Engineer: What is the target?

Analyst: It is the competence protein ComFB from Geotoga petraea, or possibly one domain of it. The site is a mostly helical surface, with an adjoining loop, that mixes hydrophobic and charged side chains.

Engineer: The target sequence is MLVNIMEKIVDEIYEDILETHEINFCDCPKCREDVKAIVLNEITPKYVSTDKGLAISKAEMMEVQLRIDILDKIVKAIIKVGKSL

The starting design, a 93-residue minibinder, is SLSLKEYEAMLESLLNRLEAAKTKEEIISTVILITYFINLVKVLSKETIEKAAEKIREVLRKAYPGYVVTVTVVEDEDGRLRIRIEITPAPSQ

Co-folded model of the target and the binder:
């Protein structure tokens, strides 16, 4: 099965910031979809189709700078979506 | 993977970005980055994390006058330190 691991990373990080509830922002289903679309269109997708490819990509997903860069895009998208409401 | 010194440099860069932020949106986004970074990087000392919390508290209090801003370093069940932030309207406005 073909999986875009960047979508999985974005989902994981988005859920992490929702769980902390440090800052109030809109998290309705529509806002979630809009945020994901903005972020995923700004990053290069990474498709994997094997368990070996997933394991290699998972190790890359733990890189701190990558996760911070993605988080920066997510938070900016959250703010952008909030302004357009 | 990065060394402790490199992680500290990344944190300092985020703290400088926080201090330079001019809008509430920039402040909030940078605070979220700092708190997530601290939770992700396990090697930072309590002293380093508390200094970051103090900067966050200072910036947020200026940005949210008339609110009670609480910024604390808390320890979770695994002994990991993280920053907890609460911003609530002041009761005597």
């Amino acid at each position: 099965m073909l999986v875009n691991i960047m979508e999985k990373i974005v989902d994981e990080i988005y859920e992490d910031i929702l769980e902390t509830h440090e800052i109030n922002f809109c998290d309705c289903p529509k806002c979630r979809e809009d945020v994901k679309a903005i972020v995923l269109n700004e990053i290069t997708p990474k498709y994997v189709s094997t368990d070996k490819g997933l394991a290699i990509s998972k190790a890359e997903m733990m890189e701190v700078q990558l996760r911070i860069d993605i988080l920066d895009k997510i938070v900016k998208a959250i703010i952008k979506v909030g302004k357009s409401l | 993977s990065l060394s402790l010194k490199e992680y500290e440099a990344m944190l300092e860069s985020l703290l400088n970005r926080l201090e330079a932020a001019k809008t509430k949106e920039e402040i909030i986004s940078t605070v979220i980055l700092i708190t997530y970074f601290i939770n992700l990087v396990k090697v930072l000392s309590k002293e380093t994390i508390e200094k970051a919390a103090e900067k966050i508290r200072e910036v947020l209090r200026k940005a949210y006058p008339g609110y009670v801003v609480t910024v604390t370093v808390v320890e979770d069940e695994d002994g990991r330190l993280r920053i907890r932030i609460e911003i609530t309207p002041a009761p005597s406005q």

How do they fit together?

Analyst: The structures, and the effect of every mutation, are computed rather than measured. The binder's second helix makes most of the contacts, from E25 beside target K83 to L40 and V41 on target V64. Its first helix adds Y7, M10 and a salt bridge from R17 to target D72. Each step mutates the template, meaning the best binder so far.

Engineer: What do S29M, I32Y and F37I do together in the second helix?

Analyst: They bring a large predicted loss, with no reliable placement of the binder. The original residues touch target I23, V64, I68 and V75. Larger side chains at 29 and 32 may crowd the interface, but no single mutation can be blamed.

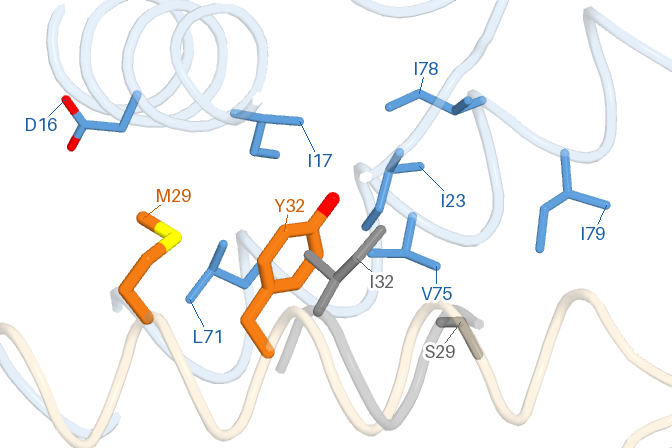
I32Y and S29M near target I23, L71 and V75, with old side chains gray, new ones orange and target residues blue. In every panel, a dashed line is a polar contact in that particular model; only those that persist from model to model count as bonds in the text.

Engineer: What about L33M?

Analyst: It is predicted to destabilize the complex. Methionine touches target L71 and D72 just as leucine does, and binder R84 gains a salt bridge to target E22, so the contacts don't explain the loss.

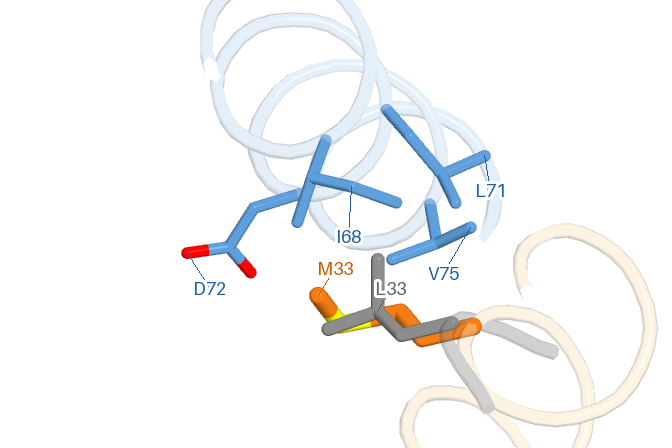
L33M beside target I68, L71, D72 and V75.

Engineer: And methionine one position earlier, I32M?

Analyst: That is a predicted loss. The side chain keeps target V75 but trades I23 for F25, while binder Y36 gains a hydrogen bond to target D16. The flexible methionine may fit this hydrophobic patch less well.

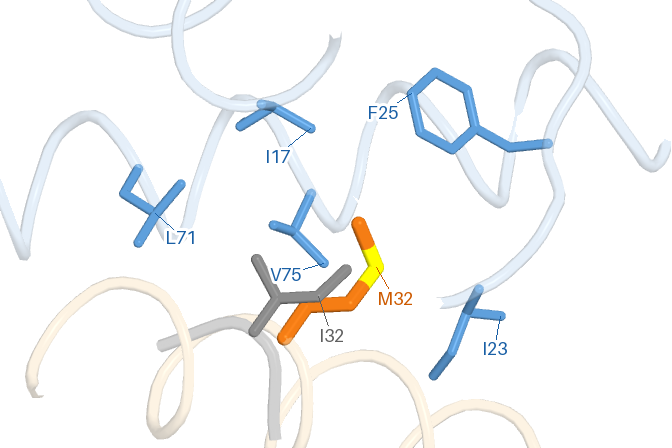
I32M among target I23, F25 and V75.

Engineer: How does I85L fare, in the binder's second strand?

Analyst: It is predicted to be tolerated, with no real gain, so I85 stays. Isoleucine only grazes target E22, whereas leucine rests on target H21 and I23 and forms a backbone hydrogen bond with E22. Binder R84 also pairs with E22. Extra contacts at this loop apparently add little.

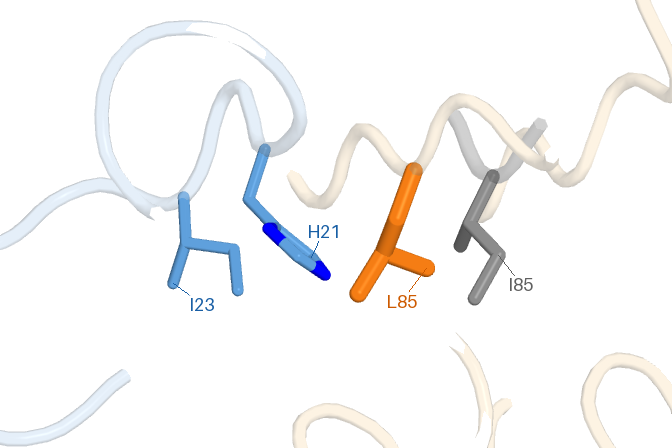
I85L next to target H21 and I23.

Engineer: What happens with I32V?

Analyst: It is predicted to be severely damaging, and the binding mode becomes uncertain. Valine is one carbon shorter and may pack less well against target I23 and V75, though that hardly explains so large an effect.

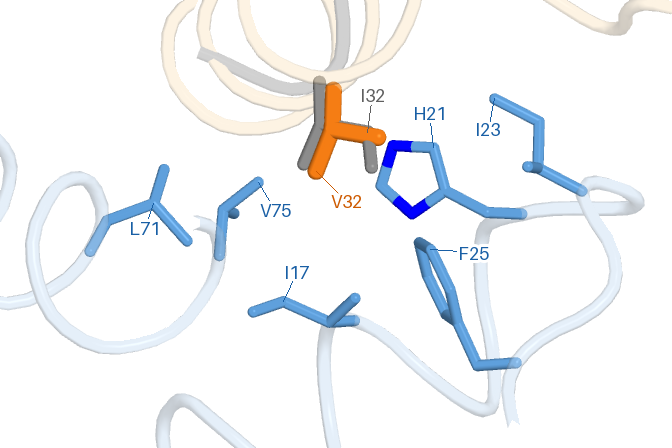
I32V facing target I23, L71 and V75.

Engineer: Take Y7K, E25D and L33S together.

Analyst: The predicted loss is large, and no dependable pose emerges. The mutations alter packing on target V64, a salt bridge to target K83, and contact with target L71 and D72. Their effects can't be separated.

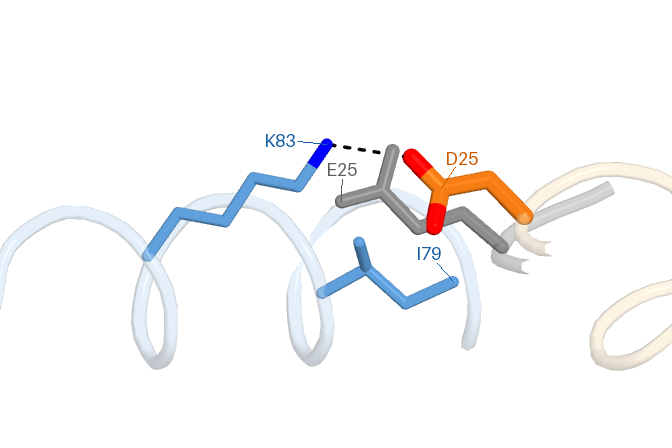
E25D near target I79 and K83.

Engineer: And Y7L with I28V and L33K?

Analyst: They are predicted to destabilize the complex greatly, leaving its arrangement unresolved. Binder Y7 normally covers target V64, and I28 covers target I23. Lysine at 33 could pair with target D72, but would also put charge against target L71. Any of the three may contribute.

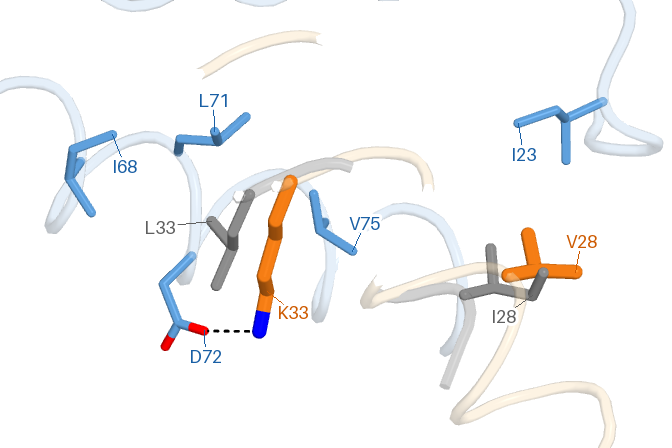
L33K and I28V near target I23, L71 and D72.

Engineer: What does L33A do alone?

Analyst: It gives a predicted gain and becomes the template. Leucine presses on target L71 and D72, while alanine only brushes them and I68. Binder M10 now reaches target V64, and binder R17 no longer lies close to the like charge of target K76. A small side chain probably lets the helices settle better.

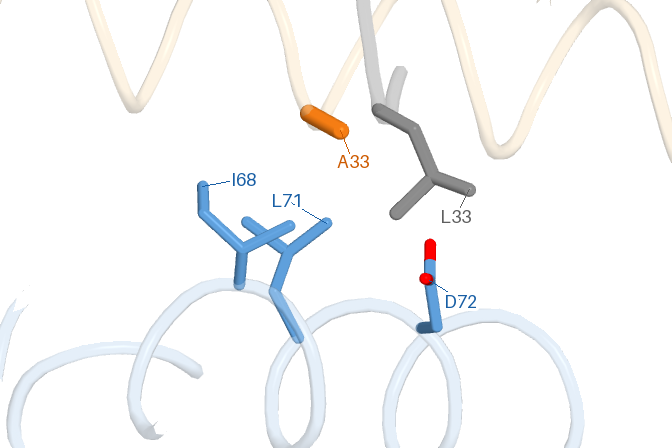
L33A opposite target I68, L71 and D72.

Engineer: One helical turn back, what about S29V?

Analyst: It is predicted to be advantageous and is carried forward. In this template serine hydrogen-bonds to target D72, while valine packs against target D72, V75 and K76. Filling that space seems worth more than the hydrogen bond.

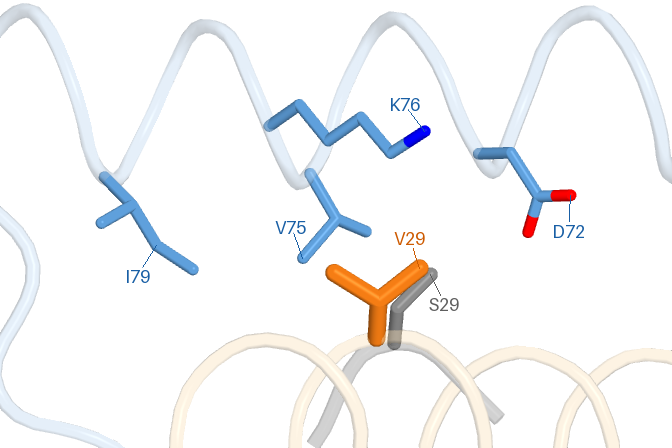
S29V against target D72, V75 and K76.

Engineer: Does T35R change anything?

Analyst: It is predicted to be neutral and isn't kept. Threonine has no lasting contact, and arginine forms a salt bridge with target E22. If that pair is exposed, water may offset its benefit.

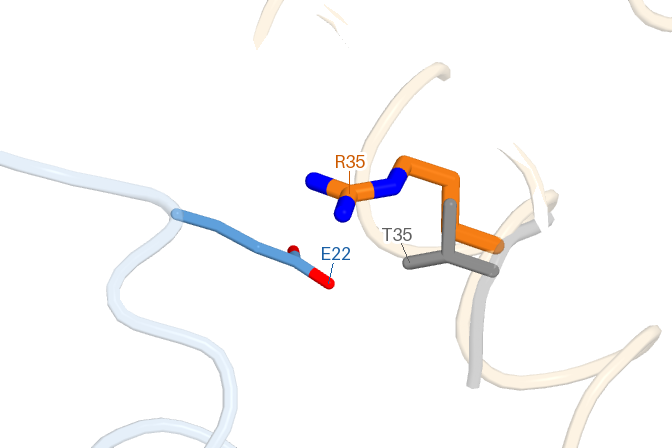
T35R with target E22.

Engineer: How about M10Q, E25T and F37W?

Analyst: Together they are predicted to be highly damaging, with no trustworthy pose. Glutamine brings polarity to the contact with target V64 and Q65, threonine removes the charge facing target K83, and tryptophan adds bulk at target V64 and I68. Which matters most is unknown.

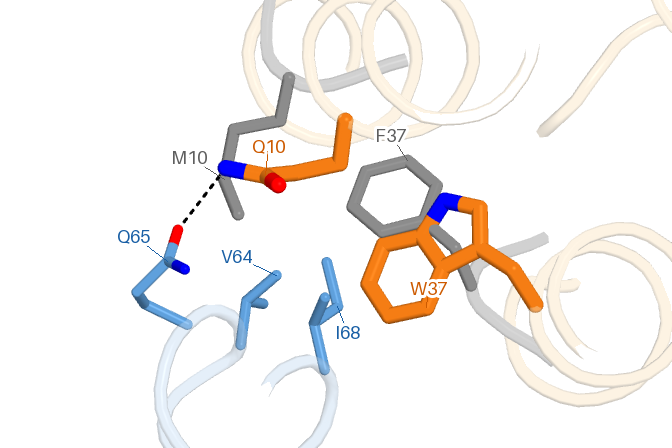
M10Q and F37W near target V64, Q65 and I68.

Engineer: What is the outcome of I32T?

Analyst: It is predicted to be tolerated, though I32 stays. Of isoleucine's contacts with target I23, L71 and V75, threonine keeps only V75, while binder I28 gains target I79. Threonine is about the size of valine, so size alone can't explain the I32V result. The template has changed since then and may be more forgiving.

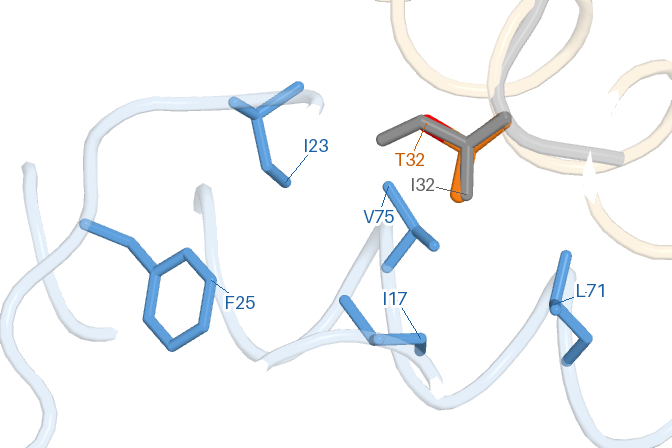
I32T near target I23, L71 and V75.

Engineer: And threonine next door, A33T?

Analyst: A loss is predicted. Threonine packs on target I68 and L71, which alanine only skims, but binder I32 loses target L71. As with leucine and methionine, extra bulk here may hold the helices apart.

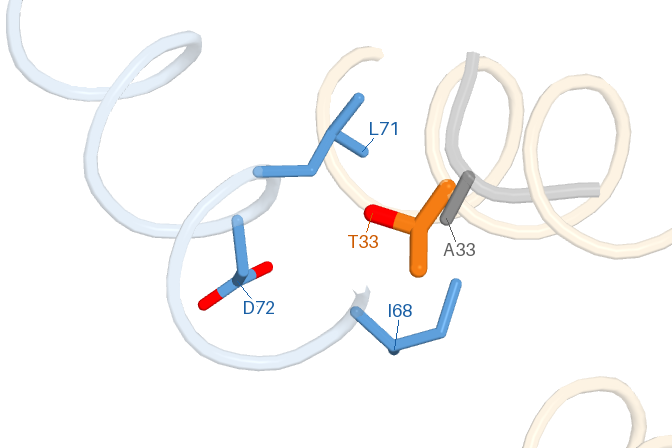
A33T beside target I68, L71 and D72.

Engineer: What comes of I28L?

Analyst: The predicted stability is about the same, so the template stands. Leucine turns glancing contacts with target I23 and I79 into firmer ones, without an evident benefit.

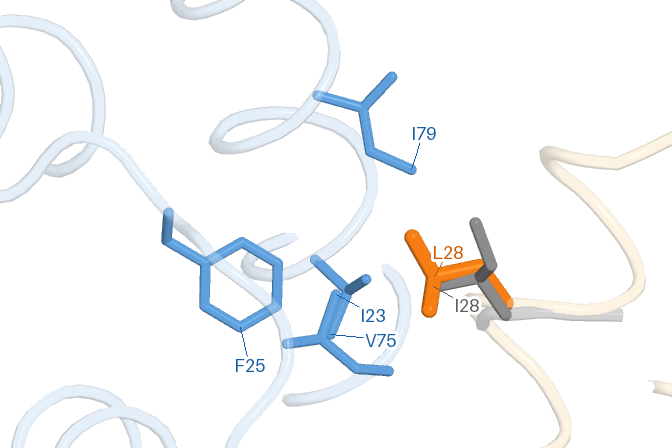
I28L near target I23, V75 and I79.

Engineer: Now E25D, N39R and L40Y in combination?

Analyst: They are predicted to stabilize the complex, and all three enter the template. Aspartate keeps glutamate's contact with target I79 and its salt bridge to K83. Where asparagine has no steady partner, R39 pairs with target D16 and lies on T20. Y40 keeps leucine's packing on target V64 and R67, adds M62, and hydrogen-bonds to R67 and the M62 backbone. Elsewhere, binder I28 gains target I79 and binder Y36 loses target I68. The new polar contacts are a plausible cause, but the credit belongs to the set.

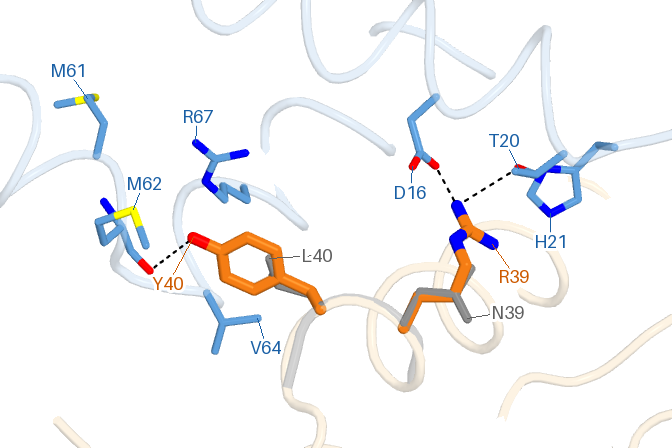
L40Y and N39R with target D16, T20, M62, V64 and R67.

Engineer: How does I32L compare?

Analyst: It is predicted to be neutral and is not adopted. Leucine keeps target I23 and V75 but exchanges L71 for E22, and binder R39 gains a salt bridge to E22. The changes may roughly cancel.

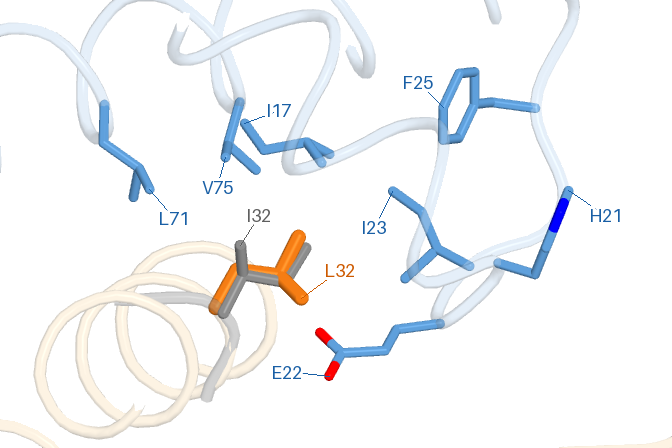
I32L among target E22, I23, L71 and V75.

Engineer: And Y7L by itself, in the first helix?

Analyst: The mutation is predicted to be tolerated but offers no gain, so Y7 remains. Leucine scarcely reaches target V64, which tyrosine packs against. That contact seems dispensable in this template.

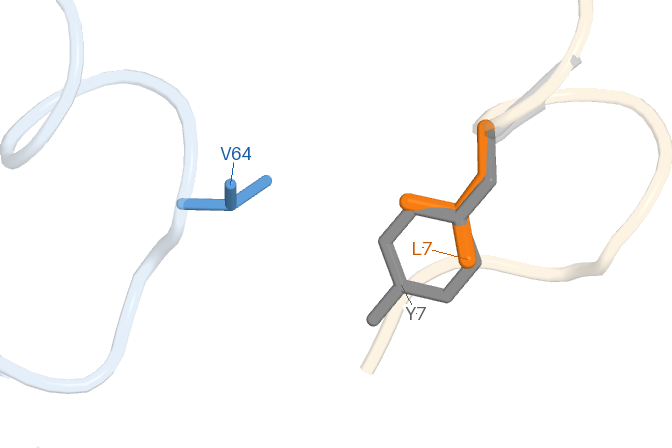
Y7L near target V64.

Engineer: What about D25K, R39N and Y40L?

Analyst: They give a large predicted loss and no credible pose. The reversions give up the polar contacts with target D16, M62 and R67, and lysine replaces the acid facing target K83. An earlier template docks with N39 and L40 and differs only in having E25, so repulsion between the lysines is a likely contributor.

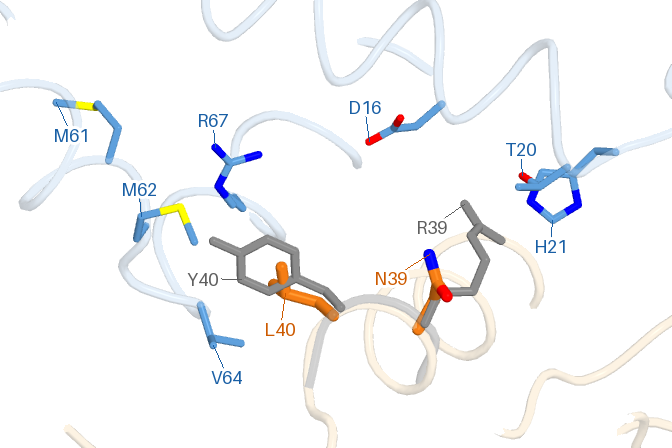
Y40L and R39N near target D16, M62 and R67.

Engineer: What does L14K do in the first helix?

Analyst: It is predicted to destabilize the complex sharply, leaving the binder without a settled position. Leucine only grazes target I68, so lost contact explains little. Lysine may bring charge into a nonpolar spot or disturb the binder's own packing.

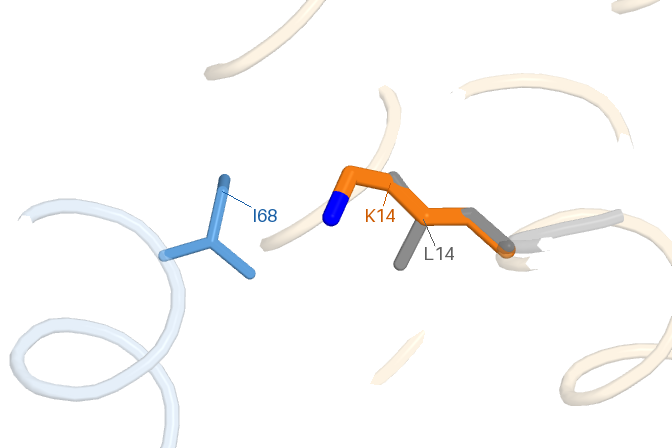
L14K near target I68, with the variant laid onto the earlier design's pose.

Engineer: Which design comes out best overall?

Analyst: The one carrying E25D, S29V, L33A, N39R and L40Y, with a large predicted gain over the start and a confidently modelled interface. Its sequence is SLSLKEYEAMLESLLNRLEAAKTKDEIIVTVIAITYFIRYVKVLSKETIEKAAEKIREVLRKAYPGYVVTVTVVEDEDGRLRIRIEITPAPSQ

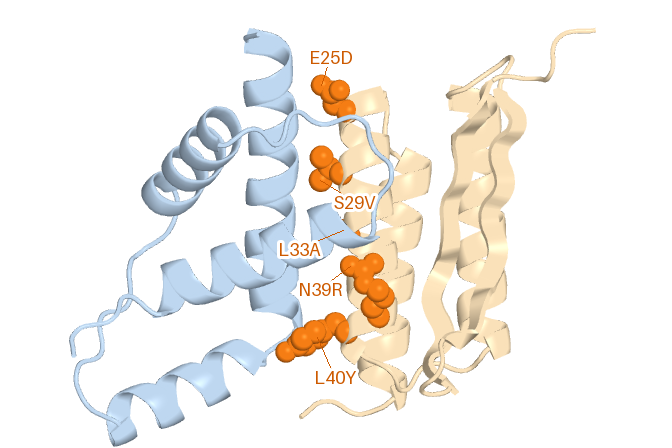
The whole final complex, with the target pale blue, the binder pale orange and side chains that differ from the start as orange spheres.

Engineer: So what does this target want from a binder?

Analyst: The predictions favor a helix with a closely fitted hydrophobic face. Binder I28, V29 and I32 cover target I23, L71, V75 and I79, with a small alanine at 33. No replacement tried improves on I32. Binder Y36 and F37, untested individually, cover target I13, V64, I68 and L71, supported by M10 from the first helix.

Around that face, the favored design has an acid at 25 for target K83, arginines at 17 and 39 for target D72 and D16, and a tyrosine at 40 that both packs and hydrogen-bonds at target M62 and R67. The predictions argue against bulk at 33, methionine or valine at 32 (at least in the starting design), and lysine at 14 or, probably, 25. Added contacts around target E22 bring no predicted gain.